Target, adenylylsulfate kinase from Actinomycetes: MNLLVLISGPIAAGKSTLAREVARQLRELGRTVALVELDTVAEMALPTLPDWDWAHSIHAGLVGAWSATPIEVVLDEGTETPAEVAQVLRAVPEGAPVLKVVLVADVERSWERAQGDPTRGLSKDRDFLTEMYERFAAGLPELERDLLLDVEATSLEERVVAVVTEAVRRLAVP

Starting design, a 74-residue minibinder: GRPEEFYKVEIAVKNPEQAAEYKAKISKKAAELGVEVSVFPDEARGILKVYIADRKTGLTKEEFKAIFEAAAKQ

Computed backbone of the complex, before any changes:
């Protein structure tokens, strides 16, 4: 039985950076980790991806497939809404342990961070980012979480330590 | 590279079923053009909000709206 670490948060809040560093540190501790990123799935079809719902469905399916292997940690990144989280959770075995991590961030600071990233598209647009952050805020009361990490109040290192510490604790439970 | 341009267009819809149909057709057309879009219904206003990032086509906001309206109504 493996641990699912599920990282949710709004676009441009640093979910990918957090997920990659958590994976790196767990691997350094000797754990086997499958990192499943939504953007990696979407990149298979971009720039000609007609419907992001397909990418979300395939992403959830990949999380489920890795969860069916003896891998110790499945690290999921890409969900923003309660419906997207539910889709991922339906794909994993019943009773699988889940560490639910939610990032929150300030839209103004996220917009500033996005301006320096040549790989970003719509997240550089203030109006789009505002729309996305409003939609995230509307769903936030319904997002279950074990950890709520405020990107504006913590360093990346502090967030990584919080997630890794809790993941290791949960992996030690028989 | 061409500098990235951002646009927002609003397309009228009668009901949620048409909004879903239009979203699918607009997203397919954007994919054919190689243009990044994100489409959100706004039921209270009876519209779809279409956010567009364009590095490639050089089309104007008005041309995008016309193209997407035509694709939606096929």
């Amino acid at each position: 039985m493996n641990l699912l670490v599920l990282i949710s948060g709004p676009i441009a809040a640093g979910k990918s950076t957090l997920a990659r560093e958590v994976a790196r540190q767990l691997r350094e501790l000797g754990r086997t980790v499958a990192l499943v990123e939504l953007d990696t799935v979407a990149e298979m079809a971009l720039p000609t991806l007609p419907d992001w719902d397909w990418a979300h469905s395939i992403h959830a399916g990949l999380v489920g497939a890795w969860s069916a292997t003896p891998i110790e940690v499945v690290l999921d990144e890409g969900t923003e809404t309660p419906a997207e989280v539910a889709q991922v959770l339906r794909a994993v075995p019943e009773g699988a342990p889940v560490l639910k991590v939610v990032l929150v961030a300030d839209v103004e600071r996220s917009w500033e961070r996005a301006q320096g990233d040549p790989t970003r598209g719509l997240s550089k647009d203030r109006d789009f980012l505002t729309e996305m952050y409003e939609r995230f805020a509307a769903g936030l009361p319904e997002l279950e979480r074990d950890l709520l990490l405020d990107v504006e109040a913590t360093s990346l290192e502090e967030r990584v330590v919080a997630v890794v510490t809790e993941a290791v604790r949960r992996l030690a439970v028989p | 590279g061409r500098p990235e341009e951002f646009y927002k267009v609003e397309i009228a819809v009668k009901n949620p079923e048409q909004a879903a149909e239009y979203k699918a057709k607009i997203s397919k057309k954007a994919a054919e053009l190689g243009v990044e879009v994100s489409v959100f219904p706004d039921e209270a206003r009876g519209i779809l909000k279409v956010y567009i990032a364009d590095r490639k086509t050089g089309l104007t906001k008005e041309e995008f709206k016309a193209i997407f309206e035509a694709a939606a109504k096929q």

The site combined the target's P47 to D51 loop, its R120 to D125 stretch, and a helical surface from D127 to R135. At the start, the binder's first helix met target T48 and P50 through A31. Binder strand residues F6, E36, Y51 and A53 surrounded target L122, while S38, F40 and K49 faced the target helix. All structures and binding outcomes here were computed, with no experimental measurements behind them.

Trial 1 changed the binder's K to R at position 49 and A to V at position 53, which greatly weakened predicted affinity relative to the starting design, the initial running best. Binder K49 had formed a salt bridge with target E131, and A53 had rested against target L122. The variant could not be placed reliably on the target. Arginine preserves the charge, so crowding by the branched valine was a plausible cause, but neither mutation was tested alone.

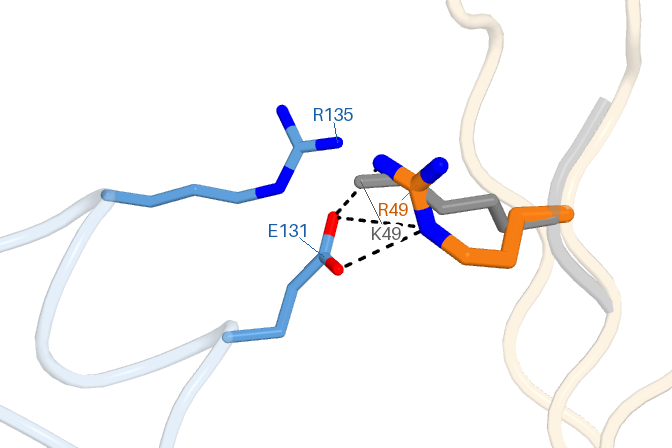
K to R at position 49 near target E131 and R135, with the old side chain gray, the new one orange and target residues blue. In every panel, a dashed line is a polar contact in that particular model; the discussion ignores those that don't recur across predictions.

Trial 2 assessed F to L at position 6 with F to W at position 40, and modelled binding was far weaker than that of the running best. Binder F6 had lain against target G121, L122, K124 and D125, and F40 against target F128, E131, M132 and R135. With no dependable model of the new complex, the effects of losing one ring and enlarging the other could not be told apart.

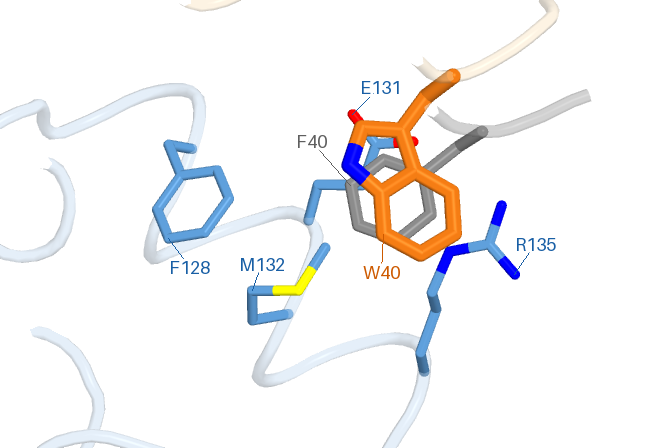
F to W at position 40, with target F128, E131, M132 and R135.

Trial 3, K to M at position 28 and Y to R at position 51, brought a decline in predicted affinity. Methionine reached target T48 and P50, where lysine had only grazed P50. Binder Y51 had packed against target L122, D127, F128 and E131 and hydrogen-bonded to E131. Arginine formed a salt bridge with E131 but gave up L122, and binder F40 lost target F128. The charge pair may have been a poor exchange for the ring's broad packing.

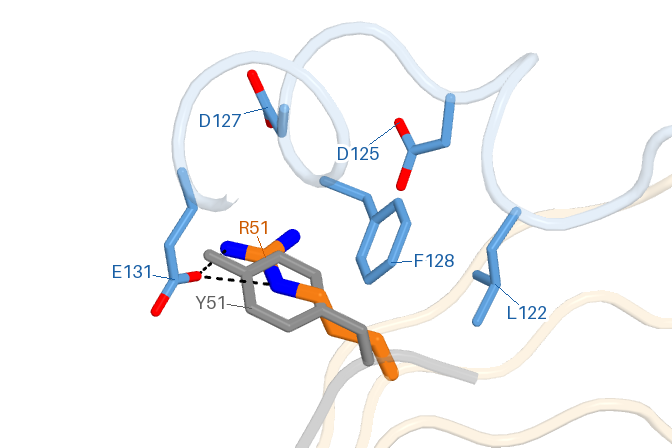
Y to R at position 51, with target L122, D127, F128 and E131.

In trial 4, E to I at position 4 and F to V at position 40 sharply weakened computed binding. Binder E4 had sat at the fringe of target R120, G121 and K124, where its negative charge may have complemented the basic side chains. Valine removed the ring that had covered the target helix. No trustworthy pose emerged to show which loss mattered.

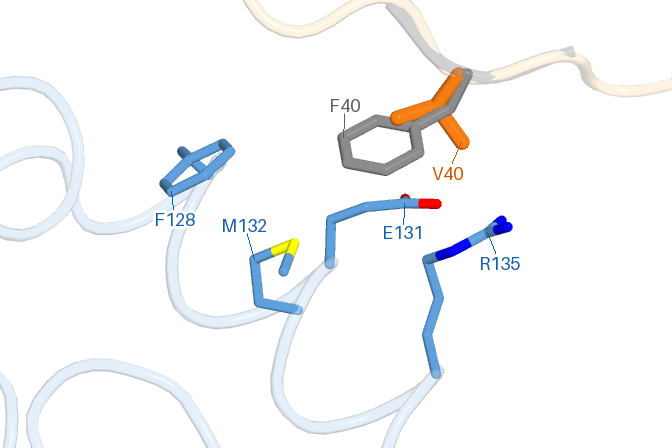
F to V at position 40, laid onto the earlier design's pose, with target F128, E131, M132 and R135.

Trial 5, E to L at position 4 and E to V at position 36, was predicted to leave the binder much less able to bind. Binder E36 had packed against target L122 and hydrogen-bonded to its backbone, a bond that valine's side chain cannot make. The acid near target R120 and K124 was also removed again. Either could have contributed, although the variant's placement was too uncertain to inspect.

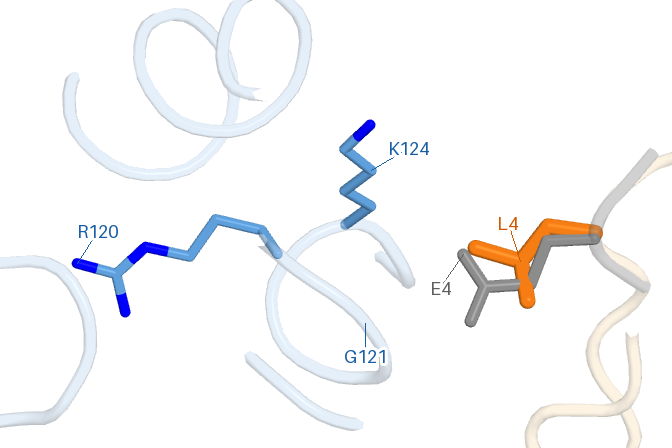
E to L at position 4, with target R120, G121 and K124.

Trial 6 made K to Y at position 28 and R to Y at position 55, and predicted binding strength seemed level with the running best. Binder Y28 settled against target P50, while position 55 stayed peripheral. Binder A31 lost P50, and contact with target G121 passed from binder F6 to P3 and E36. These exchanges may have roughly cancelled, and neither mutation was kept.

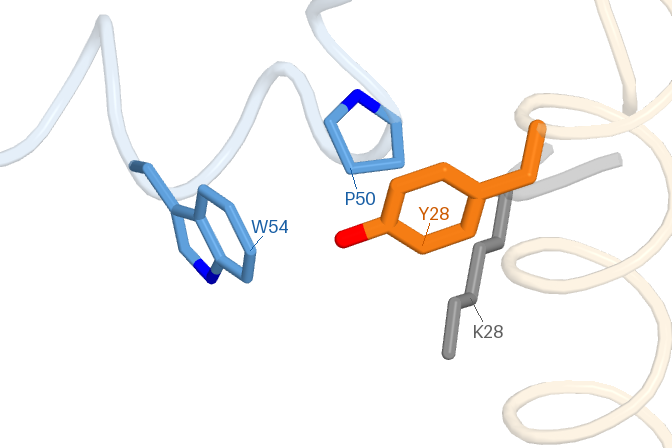
K to Y at position 28, with target P50 and W54.

Trial 7 introduced V to D at position 37 and I to W at position 52, weakening predicted affinity. Both strand positions only brushed target L122 before and after, so their own contacts explained little. Binder Y51, however, lost its packing against L122. A new charge or a bulky ring may have disturbed the sheet that positioned it.

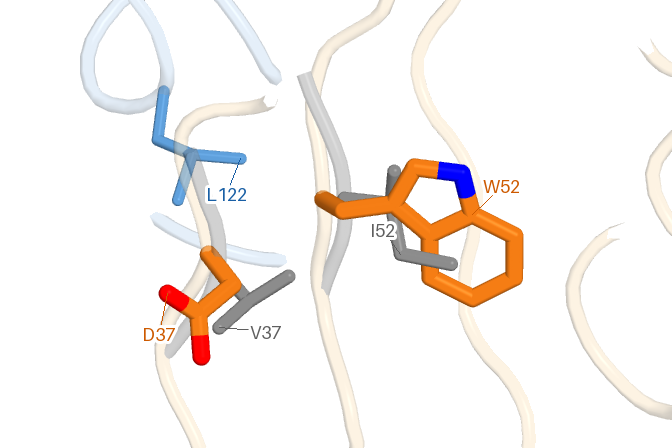
V to D at position 37 and I to W at position 52, with target L122.

Trial 8 assessed A to S at position 31 with S to A at position 38, and modelled binding was about on par with the running best. Binder S31 kept target T48 and traded packing against P50 for a hydrogen bond to the L49 backbone. Binder A38 touched target F128 as serine had. Both positions appeared to tolerate either small residue, and the starting design remained the running best.

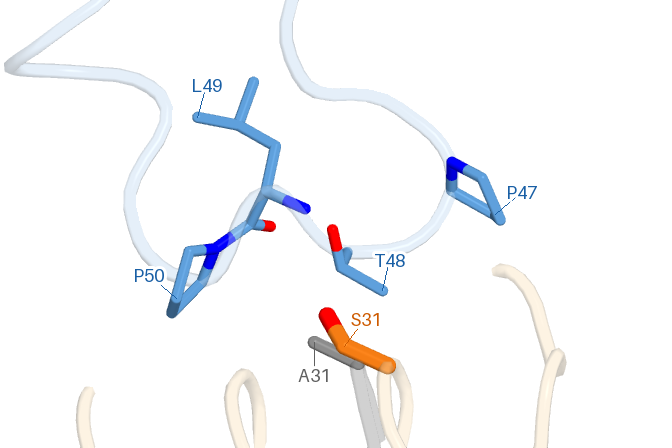
A to S at position 31, with target P47, T48, L49 and P50.

Trial 9, K to L at position 28 and F to N at position 40, gave an improvement in predicted affinity. Leucine packed against target T48 and P50, which lysine had hardly reached, and binder A31 shifted from target P50 to P47. A nonpolar side chain suits a proline ring and a threonine methyl group. Asparagine gave up the phenylalanine's contacts with target F128, M132 and R135, but stayed against E131 and hydrogen-bonded to it. The gain could not be assigned to either mutation, and both were carried forward in the new running best.

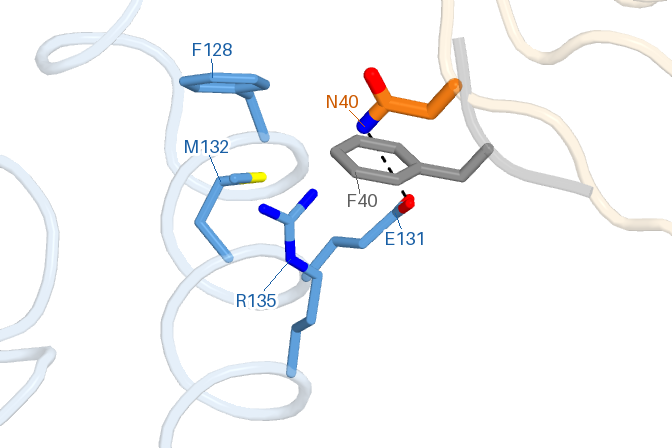
F to N at position 40, with target F128, E131, M132 and R135.

In trial 10, K to I at position 23 and Y to K at position 51 severely weakened predicted binding. Binder K23 had only skimmed target P50, whereas Y51 had spanned target L122, D127, F128 and E131. The variant had no reliable bound arrangement. Loss of the ring seemed the likelier cause, in line with trial 3, though a role for K23 was not excluded.

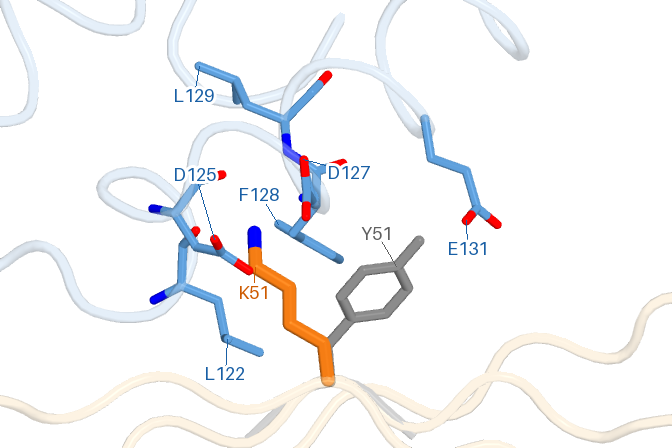
Y to K at position 51, laid onto the earlier design's pose, with target L122, D127, F128 and E131.

Trial 11, S to Q at position 38 and Y to F at position 51, was expected to leave the binder less able to bind. Glutamine still touched target F128, and phenylalanine kept the tyrosine's packing partners, but the hydrogen bond to target E131 disappeared. This suggested that the hydroxyl mattered as well as the ring, although the larger residue at position 38 may also have carried a cost.

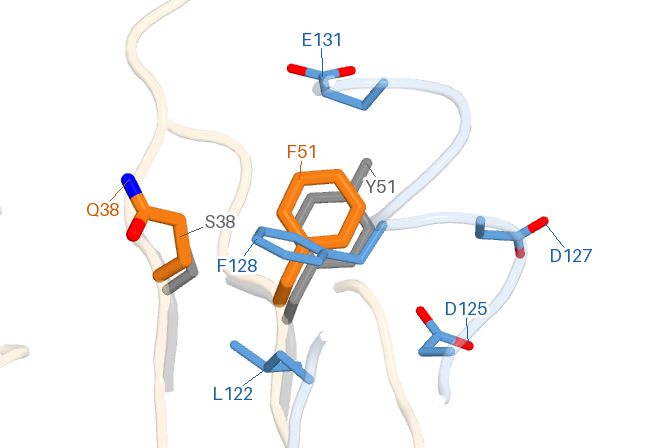
Y to F at position 51 and S to Q at position 38, with target L122, D127, F128 and E131.

Trial 12 made A to G at position 24 and E to D at position 36, and computed binding strength seemed lower than for the running best. Glycine lost most of alanine's contact with target P50, although binder S27 now packed there. Aspartate still touched target L122 but lost the backbone hydrogen bond and target G121, and binder Y51 slipped off L122. Since the charge was unchanged, glutamate's extra reach may have mattered. Glycine may also have loosened the binder's helix.

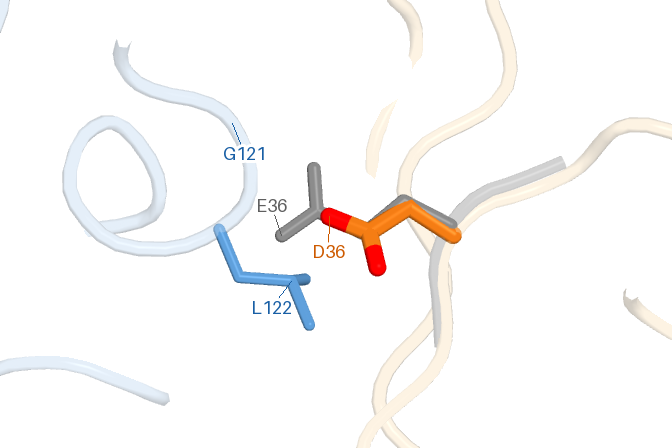
E to D at position 36, with target G121 and L122.

Trial 13 introduced E to Q at position 4 and I to F at position 52, which weakened predicted affinity. Neither position made more than glancing contact before or after. Binder K49 gained packing against target E131, but A53 lost target L122. The cause was possibly indirect, either a shift in the sheet or the missing negative charge near target R120 and K124.

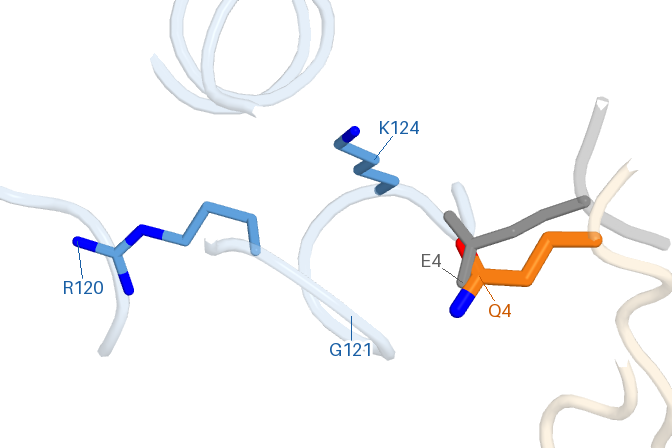
E to Q at position 4, with target R120, G121 and K124.

Trial 14 assessed S to N at position 27 with N to I at position 40, and modelled binding was stronger than that of the running best. Serine had scarcely reached target L49 and P50, whereas the longer asparagine packed against P50 and hydrogen-bonded to its backbone. One helical turn away, binder K23 gained a salt bridge with target D51. Isoleucine exchanged the contacts with target E131 for packing against R135, whose long side chain offers some nonpolar surface. Both mutations entered the running best, with their separate contributions unresolved.

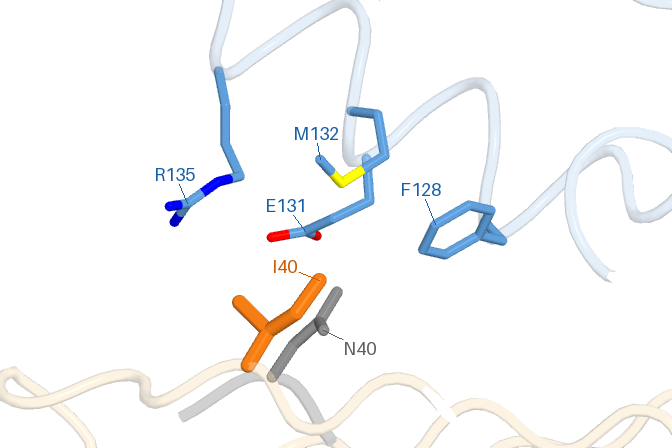
N to I at position 40, with target F128, E131, M132 and R135.

In trial 15, F to L at position 6 and K to N at position 23 greatly weakened predicted binding. Leucine kept target K124 and D125 but lost L122, as did binder Y51. Asparagine gave up the salt bridge to target D51. A new hydrogen bond from binder R55 to the target R120 backbone evidently did not compensate. Together with trial 2, this suggested that the ring at position 6 helped enclose L122.

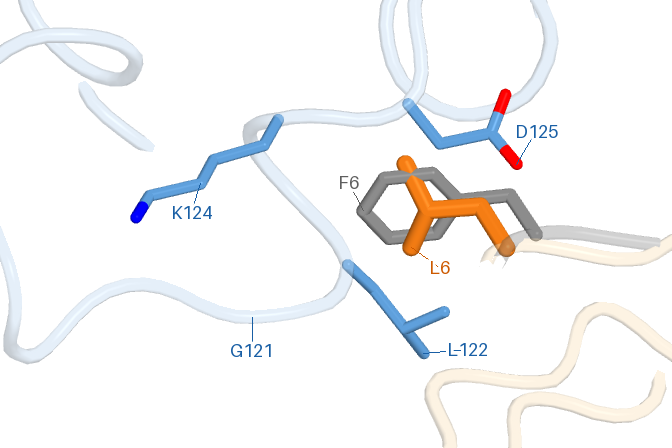
F to L at position 6, with target G121, L122, K124 and D125.

Trial 16, E to F at position 36 and Y to N at position 51, brought a steep decline in predicted affinity. The original side chains had both packed against target L122, with E36 hydrogen-bonding to its backbone and Y51 to target E131. No convincing complex was obtained, plausibly because phenylalanine could not supply the glutamate's bond and asparagine could not cover the tyrosine's surface.

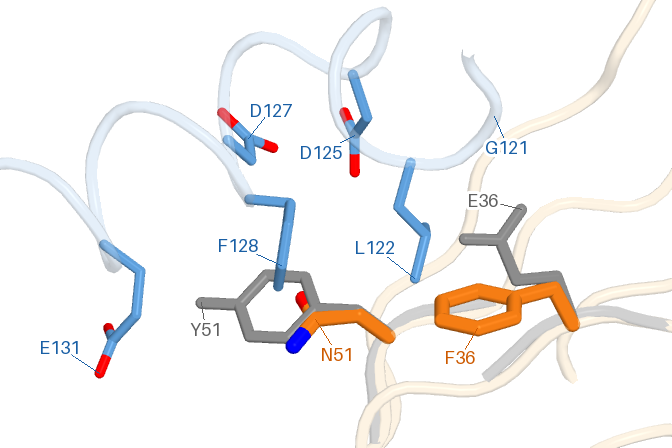
Y to N at position 51 and E to F at position 36, laid onto the earlier design's pose, with target G121, L122, F128 and E131.

Trial 17, I to E at position 52 and A to V at position 53, was predicted to leave the binder far less able to bind. Binder A53 had sat against target L122, which I52 only grazed, and the variant's contacts could not be established. Valine may have crowded L122, as suspected in trial 1, or glutamate may have unsettled the strand.

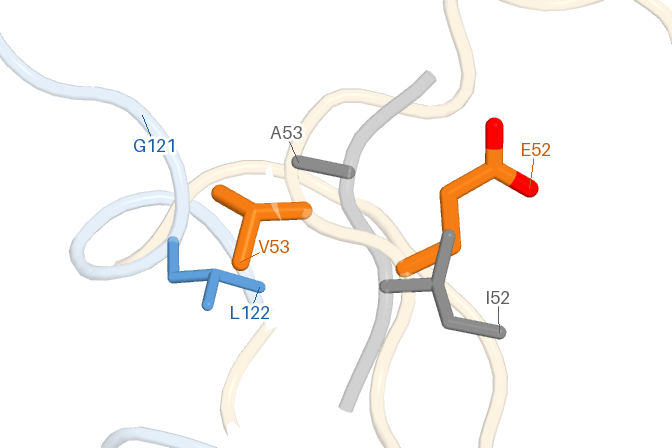
A to V at position 53 and I to E at position 52, laid onto the earlier design's pose, with target G121 and L122.

The best design overall came from trial 14: GRPEEFYKVEIAVKNPEQAAEYKAKINLKAAELGVEVSVIPDEARGILKVYIADRKTGLTKEEFKAIFEAAAKQ

It differed from the start by S to N at position 27, K to L at position 28 and F to I at position 40. Its predicted binding was far better than that of the start, and its interface was modelled with confidence.

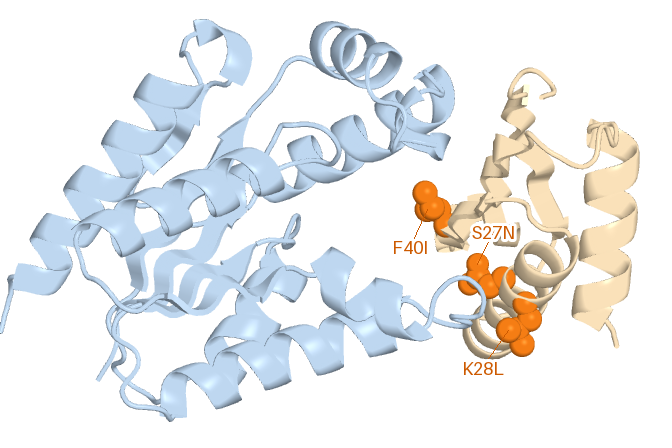
The whole final complex, with the target pale blue, the binder pale orange and the side chains that differ from the start as orange spheres.

The predictions favored a binder that enclosed target L122 with phenylalanine at position 6, a glutamate long enough to reach the backbone at 36, a small alanine at 53, and tyrosine at 51, whose hydroxyl joined binder K49 in engaging target E131. Along the target's P47 to D51 loop, they favored lysine at 23, alanine at 24, asparagine at 27, leucine at 28 and a small residue at 31. Serine or alanine served at 38, and position 40 needed no aromatic ring, with isoleucine present in the best design. Because mutations came in pairs, these individual preferences remained inferences. On that basis, the predictions argued against replacing binder F6, E36 or Y51, enlarging A53, removing the charge of E4 or K23, or putting charged or bulky residues at 37 and 52, even though those two positions hardly met the target.